Fitting a minibinder to a Bacteroides DUF1573 domain

Let's begin with a histidine. It sat in a loop just past the end of a strand in our target, a DUF1573 domain-containing protein from Bacteroides, and it faced a 70-residue minibinder. Every complex here was modeled, and every binding outcome is a prediction drawn from those models.

Here is the target: MQNTKTSDICFTDTLHNFGTIPLSQPIDSFDFKFTNCGQKKLVILGVEVSCRCTKVYYSHAPIEPDKESFIRVIYDARGHQPEYFNKSIKVISNAKKDIVTLKISGNLQ

And here is the starting binder: QFFKLYKKLSNDGIELVEENGEYYIVVKAGKLSPEENMSTQFKSTGLYLKQKDKELYKEVVKKYPEYLLQ

Predicted starting complex, target first:
């Protein structure tokens, strides 16, 4: 039988609500933690952001089985008007579940 | 060696940042289209793996040949 081992990606949370972010300081961040819950090395291949207000950090380093890493998302709304927001981030990897969507939400006021 | 690579791939929307001895890719919207941005990220990861983990590189290239150099 061929090798059935794969890398898998398991996020603790895929949704984050920043709550109220004040217009006077319209910058906040959150780390979406994940583990390699598979049997082979996991590597993040890319992320897709949906808004100029969103900046994303991730490591190139492969993640060994059972080890943890994170996707850091920074919301920066300098110059924006008050708004409720909901933004998506797509995370693409070599995991069996190769695309995971993360979401951030909040109320800029 | 990968720093030289990042200078070549560094453009509006993708940066390499060092923090506590670890390297991170920083992605934001910029001059690149979403497709060009994603292709650049895949190429960056591919070049890192080719240097640091050739076996994993070979596995990833099989799955995403159109995005990876060599």
């Amino acid at each position: 039988m061929q090798n059935t081992k794969t890398s898998d990606i398991c996020f603790t949370d895929t949704l984050h609500n920043f709550g109220t972010i004040p217009l006077s300081q319209p910058i906040d961040s959150f780390d979406f933690k994940f583990t390699n819950c598979g049997q082979k090395k996991l590597v993040i291949l890319g992320v897709e952001v949906s808004c100029r207000c969103t900046k994303v950090y991730y490591s190139h380093a492969p993640i060994e089985p059972d080890k943890e890493s994170f996707i850091r998302v920074i919301y920066d709304a300098r110059g924006h008007q008050p708004e409720y927001f909901n933004k998506s981030i797509k995370v693409i990897s070599n995991a069996k579940k190769d695309i995971v969507t993360l979401k951030i939400s909040g109320n800029l006021q | 060696q990968f720093f030289k690579l990042y200078k070549k791939l560094s453009n509006d929307g993708i940066e390499l940042v060092e923090e506590n001895g670890e390297y991170y890719i920083v992605v934001k919207a910029g001059k690149l289209s979403p497709e060009e941005n994603m292709s650049t990220q895949f190429k960056s990861t591919g070049l890192y793996l080719k240097q640091k983990d050739k076996e994993l590189y070979k596995e990833v290239v099989k799955k995403y040949p159109e995005y990876l150099l060599q």

That histidine was the target's His60. The binder's second strand paired with the target's Val56 and Tyr58, while its second helix lay across target residues Leu45 to Glu48. Each round made replacements in the baseline, the best binder up to that point.

We start with E19Y, F42H, D53E and K63L. The binder's Glu19 and Asp53 had formed salt bridges with the target's Arg72 and Lys41. Its Phe42 had rested on target Leu45 and Ile92, and its Lys63 had grazed Asn94. This variant was predicted to bind far less avidly than the baseline. No reliable pose emerged. A polar histidine may have suited that hydrophobic patch poorly, but no single replacement could be blamed.

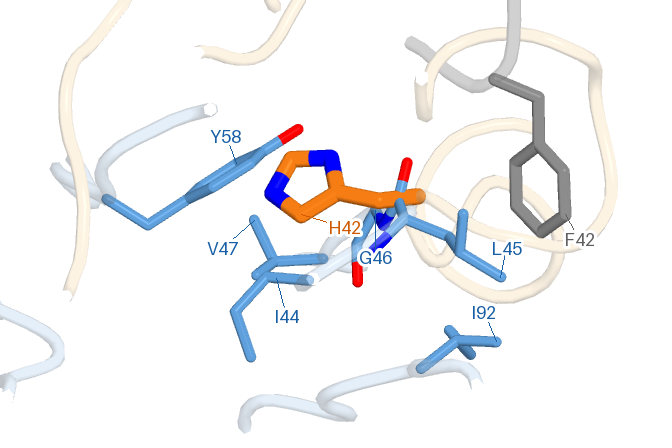
F42H overlaid on the earlier pose near target Leu45 and Ile92, with the old side chain gray, the new one orange and target residues blue. Only one of the repeated predictions is pictured each time, with dashes for its possible hydrogen bonds; only those that persist from model to model count as bonds in the text.

Next came Y6E, in the binder's first helix, where tyrosine had hydrogen-bonded to target His60. With Y6E, the binder was expected to bind about as tightly, and the baseline stayed. Glutamate only brushed His60, so that bond seemed dispensable here.

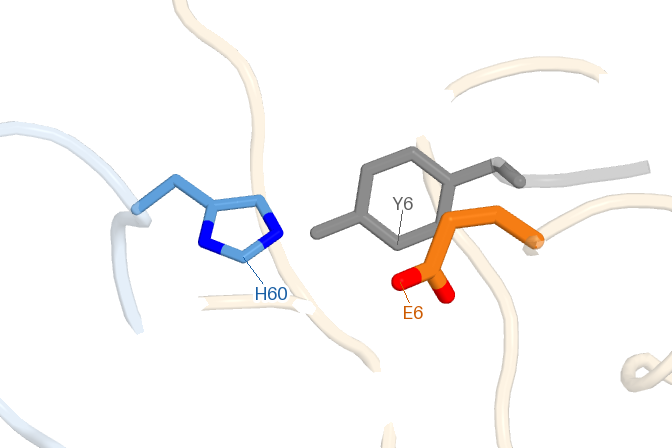
Y6E beside target His60.

Round three tried I25A in the pairing strand. Isoleucine had leaned on the target's Tyr58 and His60, with a backbone hydrogen bond to Tyr58. In the model, I25A improved binding, and it entered the baseline. Alanine kept those contacts, and binder Thr45 gained a hydrogen bond to the backbone of target Leu45, though some contacts elsewhere disappeared. Perhaps the smaller side chain let the neighboring helix settle better.

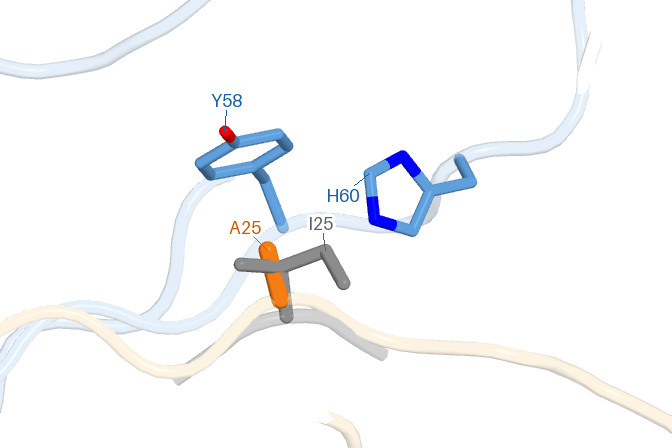
I25A beside target Tyr58 and His60.

Then came G30K, at a binder loop glycine that had skimmed target Arg52. As a result of G30K, predicted affinity decreased. Lysine found no lasting partner. It may have cost the loop flexibility, or put positive charge too near the arginine.

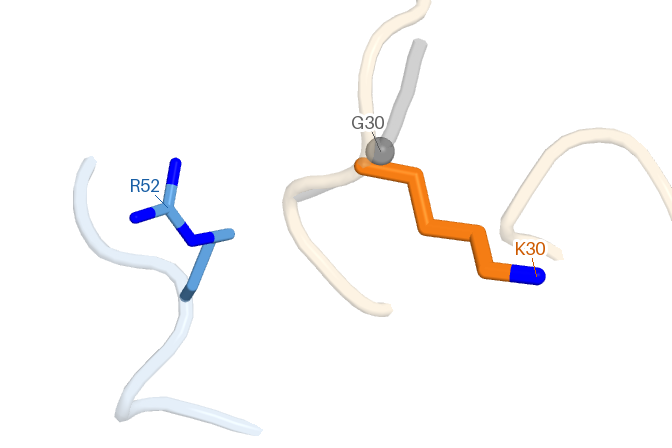
G30K near target Arg52.

Round five combined A25D, F42Y, Y48W and V60I. On the target, Ala25 had touched Tyr58 and His60, Phe42 had covered Leu45 and Ile92, Tyr48 had met His60 and Ala61, and Val60 had grazed Val43, Leu45 and Asn94. The variant was likely to bind much less avidly. Aspartate added hydrogen bonds to Tyr58 and His60, and isoleucine packed more closely, but the new aromatics lost Ile92 and Ala61. Burying a charge possibly cost more than its bonds repaid.

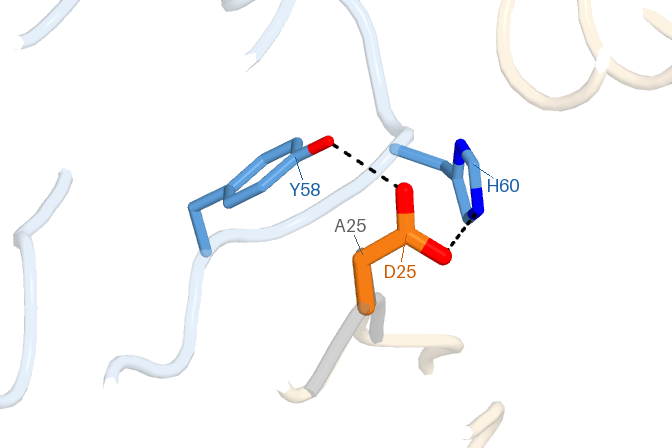
A25D with target Tyr58 and His60.

D53W and Y64W changed two binder loop residues, the aspartate paired with target Lys41 and the tyrosine lying on target Leu45. With these, the binder was expected to bind far less tightly. The model could not place it confidently. Tryptophan cannot make that salt bridge, and either large ring might have crowded the interface.

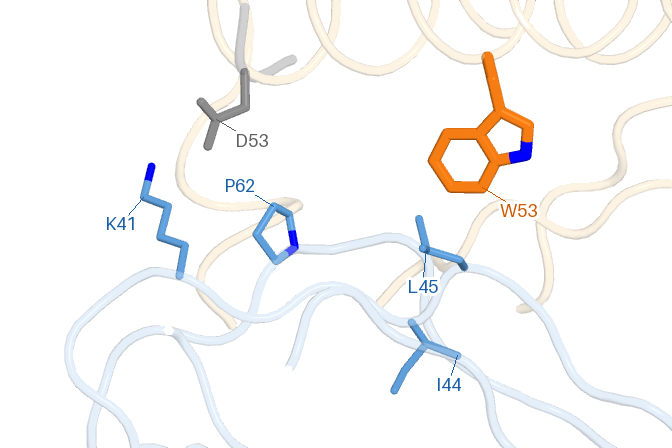
D53W overlaid on the earlier pose, with target Lys41, Ile44, Leu45 and Pro62.

Round seven paired Y24S with M38I. Strand residue Tyr24 had lain against the target's Tyr58 and Ser59, and helix residue Met38 against its Gly46, Val47, Glu48 and Ile92. Together they improved computed binding and were carried forward. Serine now met Tyr57, while isoleucine kept the methionine's partners except Glu48. A less bulky strand or a stiffer hydrophobic side chain could each have helped.

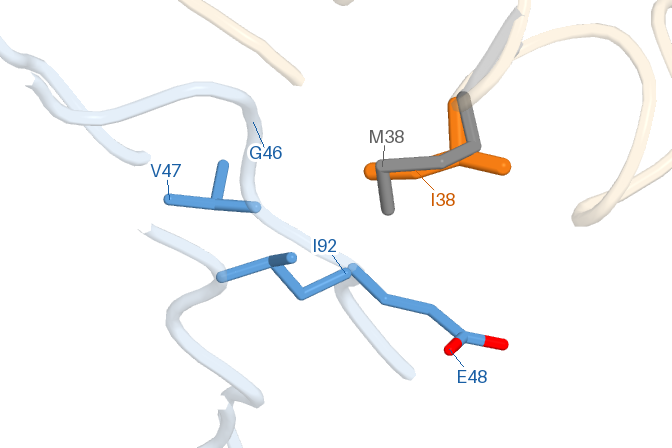
M38I among target Gly46, Val47, Glu48 and Ile92.

Q51E altered a glutamine in the binder's second helix that had no regular target partner. Predicted affinity held about level, and the baseline was unchanged. Glutamate made no steady contact either, which probably explained the indifference.

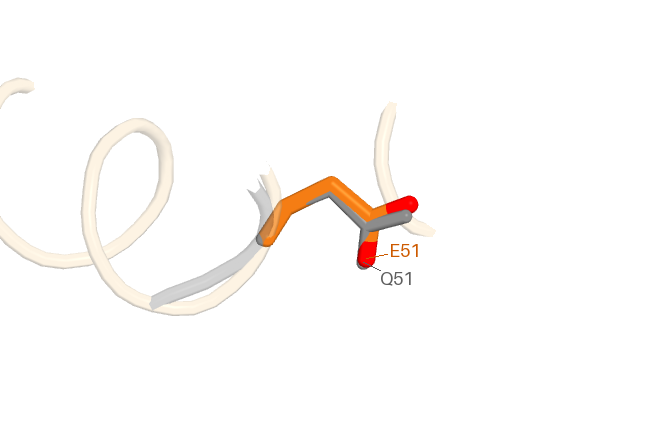
Q51E, with no target residue close enough to draw.

Round nine brought V26K, A29W, Q41I and L49Y. Val26 had touched the target's Lys55 and Tyr57, Ala29 its Arg52, and Leu49 its Val43. Gln41 had packed against target Gly46, Val47 and Tyr58, hydrogen-bonding to Tyr58 and the Val47 backbone. This variant was predicted to bind far less avidly. It had no dependable pose. Losing those bonds and setting a lysine beside Lys55 were both plausible causes.

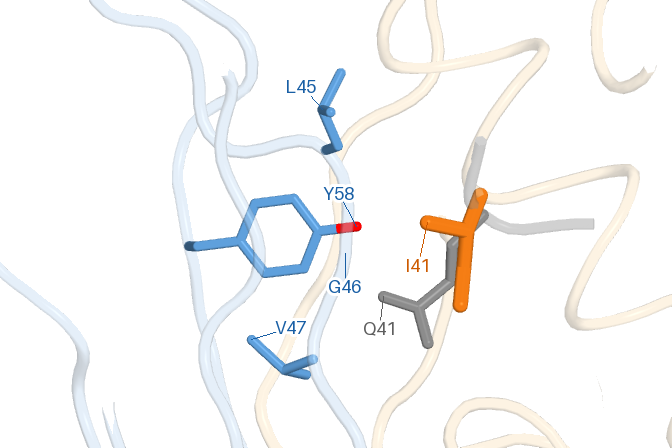
Q41I overlaid on the earlier pose, with target Leu45, Gly46, Val47 and Tyr58.

Y6R returned to the binder tyrosine resting on target His60. With Y6R, the binder was expected to bind less tightly. Arginine made no stable contact, and contacts shifted elsewhere. Glutamate had been tolerated with little contact, so the positive charge may have mattered, although that was on an earlier baseline.

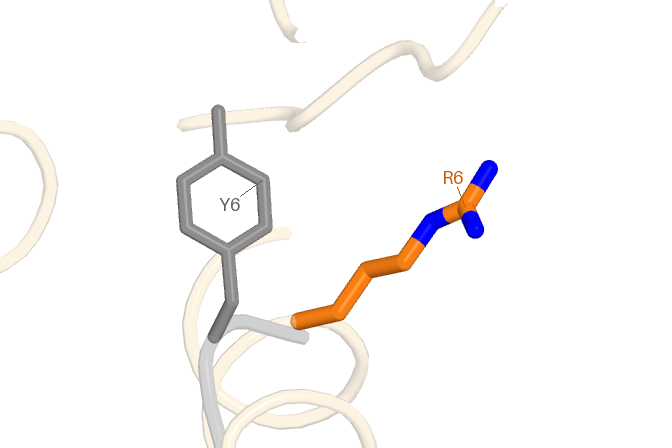
Y6R, with the old binder overlaid on the new pose and no target residue close enough to draw.

Round eleven joined Q41I to F42L, replacing the glutamine bonded to target Val47 and Tyr58 and the phenylalanine over target Leu45 and Ile92. The pair severely impaired modeled binding. Isoleucine retained only Gly46, leucine only Leu45, and binder Ile38 slipped off Gly46 and Val47. Losing the polar anchor, the broad ring or both apparently loosened the helix.

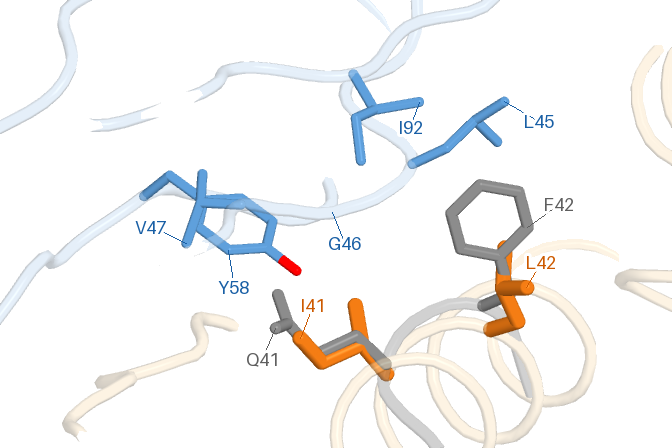
Q41I and F42L facing target Leu45, Gly46, Val47, Tyr58 and Ile92.

S24Y and A25I restored the original strand residues, where serine had touched target Tyr57 and alanine Tyr58. As a result, predicted affinity fell sharply. Tyrosine regained Tyr58 and Ser59, and isoleucine regained His60. Contacts alone did not explain the drop, but like round three it suggested that this strand fitted better with less bulk.

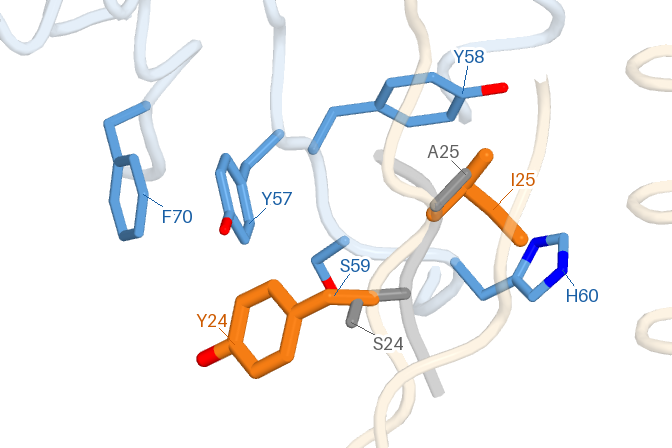
S24Y and A25I near target Tyr57, Tyr58, Ser59, His60 and Phe70.

Next were Y23N, Y48S, L56Q and V60Y. Tyr23 had shared a backbone hydrogen bond with target His60, and Tyr48 had covered His60 and Ala61. Leu56 had touched the target's Lys41, Val43 and Pro62, while Val60 had skimmed Val43, Leu45 and Asn94. The variant was likely to bind much less avidly. Its placement was uncertain, perhaps because polar replacements had removed hydrophobic packing around the histidine's loop.

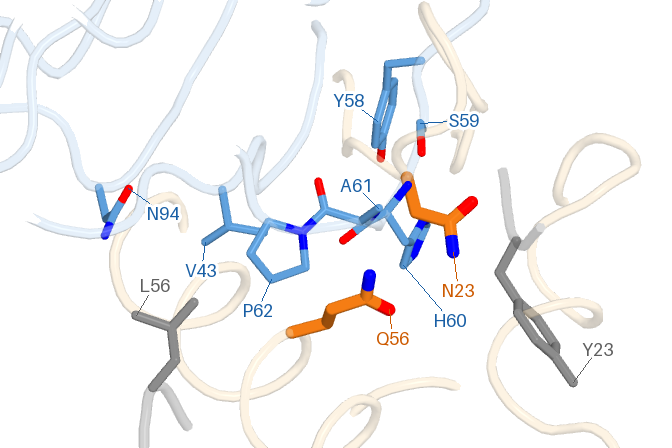
Y23N and L56Q overlaid on the earlier pose, near target Val43, Ser59, His60 and Pro62.

Round fourteen put S44A, T45L, G46L and Q51E into the second helix. Ser44 had hydrogen-bonded to target His60, and Thr45 had touched target Leu45 and bonded to its backbone. The binder's Gly46 and Gln51 had lacked steady partners. The set improved predicted binding and became the baseline. Alanine just brushed His60, but the binder's new Leu45 spanned the target's Val43, Leu45 and His60, while positions 46 and 51 still had no steady contact. Hydrophobic filling or a more stable helix may have helped, though no replacement could claim sole credit.

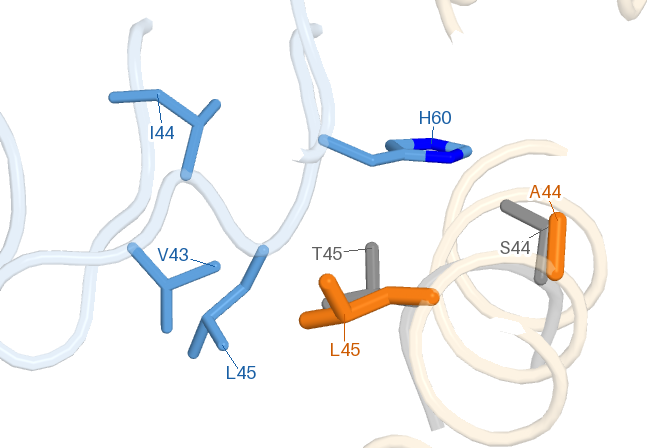
S44A and T45L beside target Val43, Ile44, Leu45 and His60.

Then came E22D and K63E. The binder's Glu22 had hydrogen-bonded to target Ser59, and its Lys63 had grazed target Asn94. With both, the binder was expected to bind about as tightly, so the baseline stood. Aspartate bonded to Tyr57 as well as Ser59, and glutamate had no steady partner. These peripheral contacts seemed to count for little.

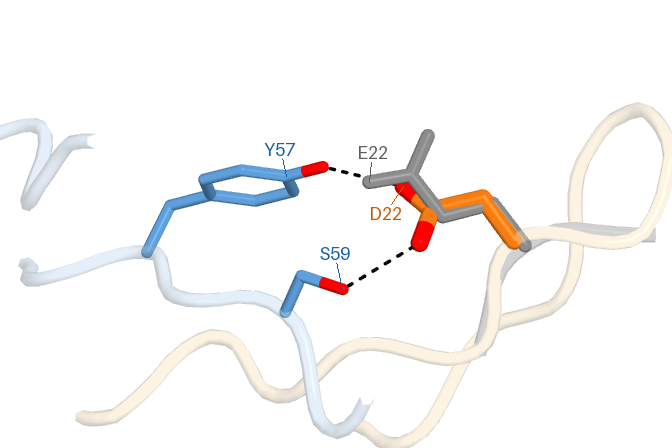
E22D with target Tyr57 and Ser59.

Round sixteen combined Y6V, P34R, N37H and Y48D. Both tyrosines had packed against target His60, with Tyr6 also hydrogen-bonding to it and Tyr48 reaching Ala61 and Pro62. Pro34 and Asn37 had brushed the target's Glu48 and Val47. The set greatly impaired computed binding. Arginine gained a salt bridge to Glu48, but valine and histidine had no steady contacts, and aspartate scarcely reached His60. Uncovering that loop probably outweighed the new charge pair.

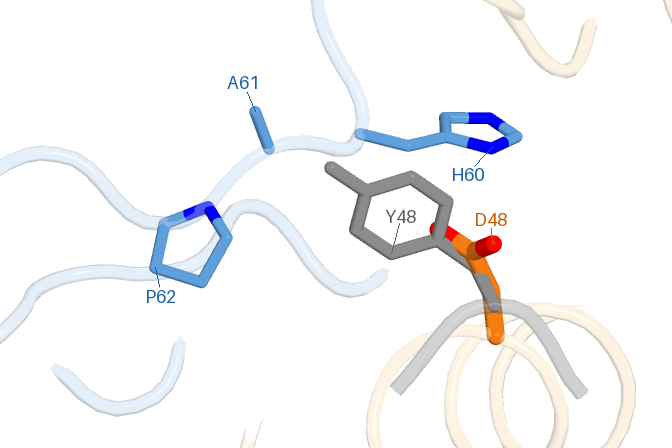
Y48D near target His60, Ala61 and Pro62.

The best design was therefore the one from round fourteen, carrying Y24S, I25A, M38I, S44A, T45L, G46L and Q51E. It had a confidently modeled interface and was predicted to bind far better than the starting binder.

Its sequence was: QFFKLYKKLSNDGIELVEENGEYSAVVKAGKLSPEENISTQFKALLLYLKEKDKELYKEVVKKYPEYLLQ

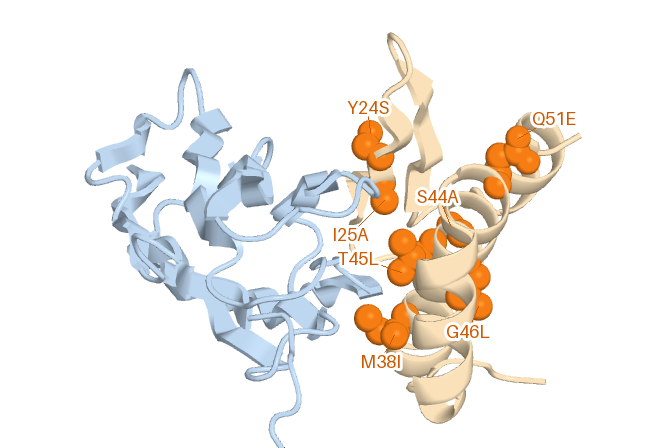
The whole final complex, with the target pale blue, the binder pale orange and side chains that differ from the start as orange spheres.

So what did this target want? The predictions favored a binder strand paired with the backbone of target Val56, Tyr58 and His60, with small side chains at binder positions 24 and, most clearly, 25. They favored hydrophobic binder residues, Ile38, Phe42 and Leu45, over the target surface from Val43 to Val47 and Ile92. Among them sat binder Gln41, supplying hydrogen bonds to target Val47 and Tyr58. The best design also kept Tyr48 and Leu56 on the target's His60 to Pro62 loop, with Asp53 and Glu59 facing its Lys41 and Lys40. Much of this evidence came from grouped replacements.

The predictions argued against arginine at binder position 6, lysine at 30, bulk at 25, and sets of replacements that stripped Gln41 of its polarity or Tyr48 of its ring. An extra hydrogen bond or salt bridge was no guarantee of tighter predicted binding.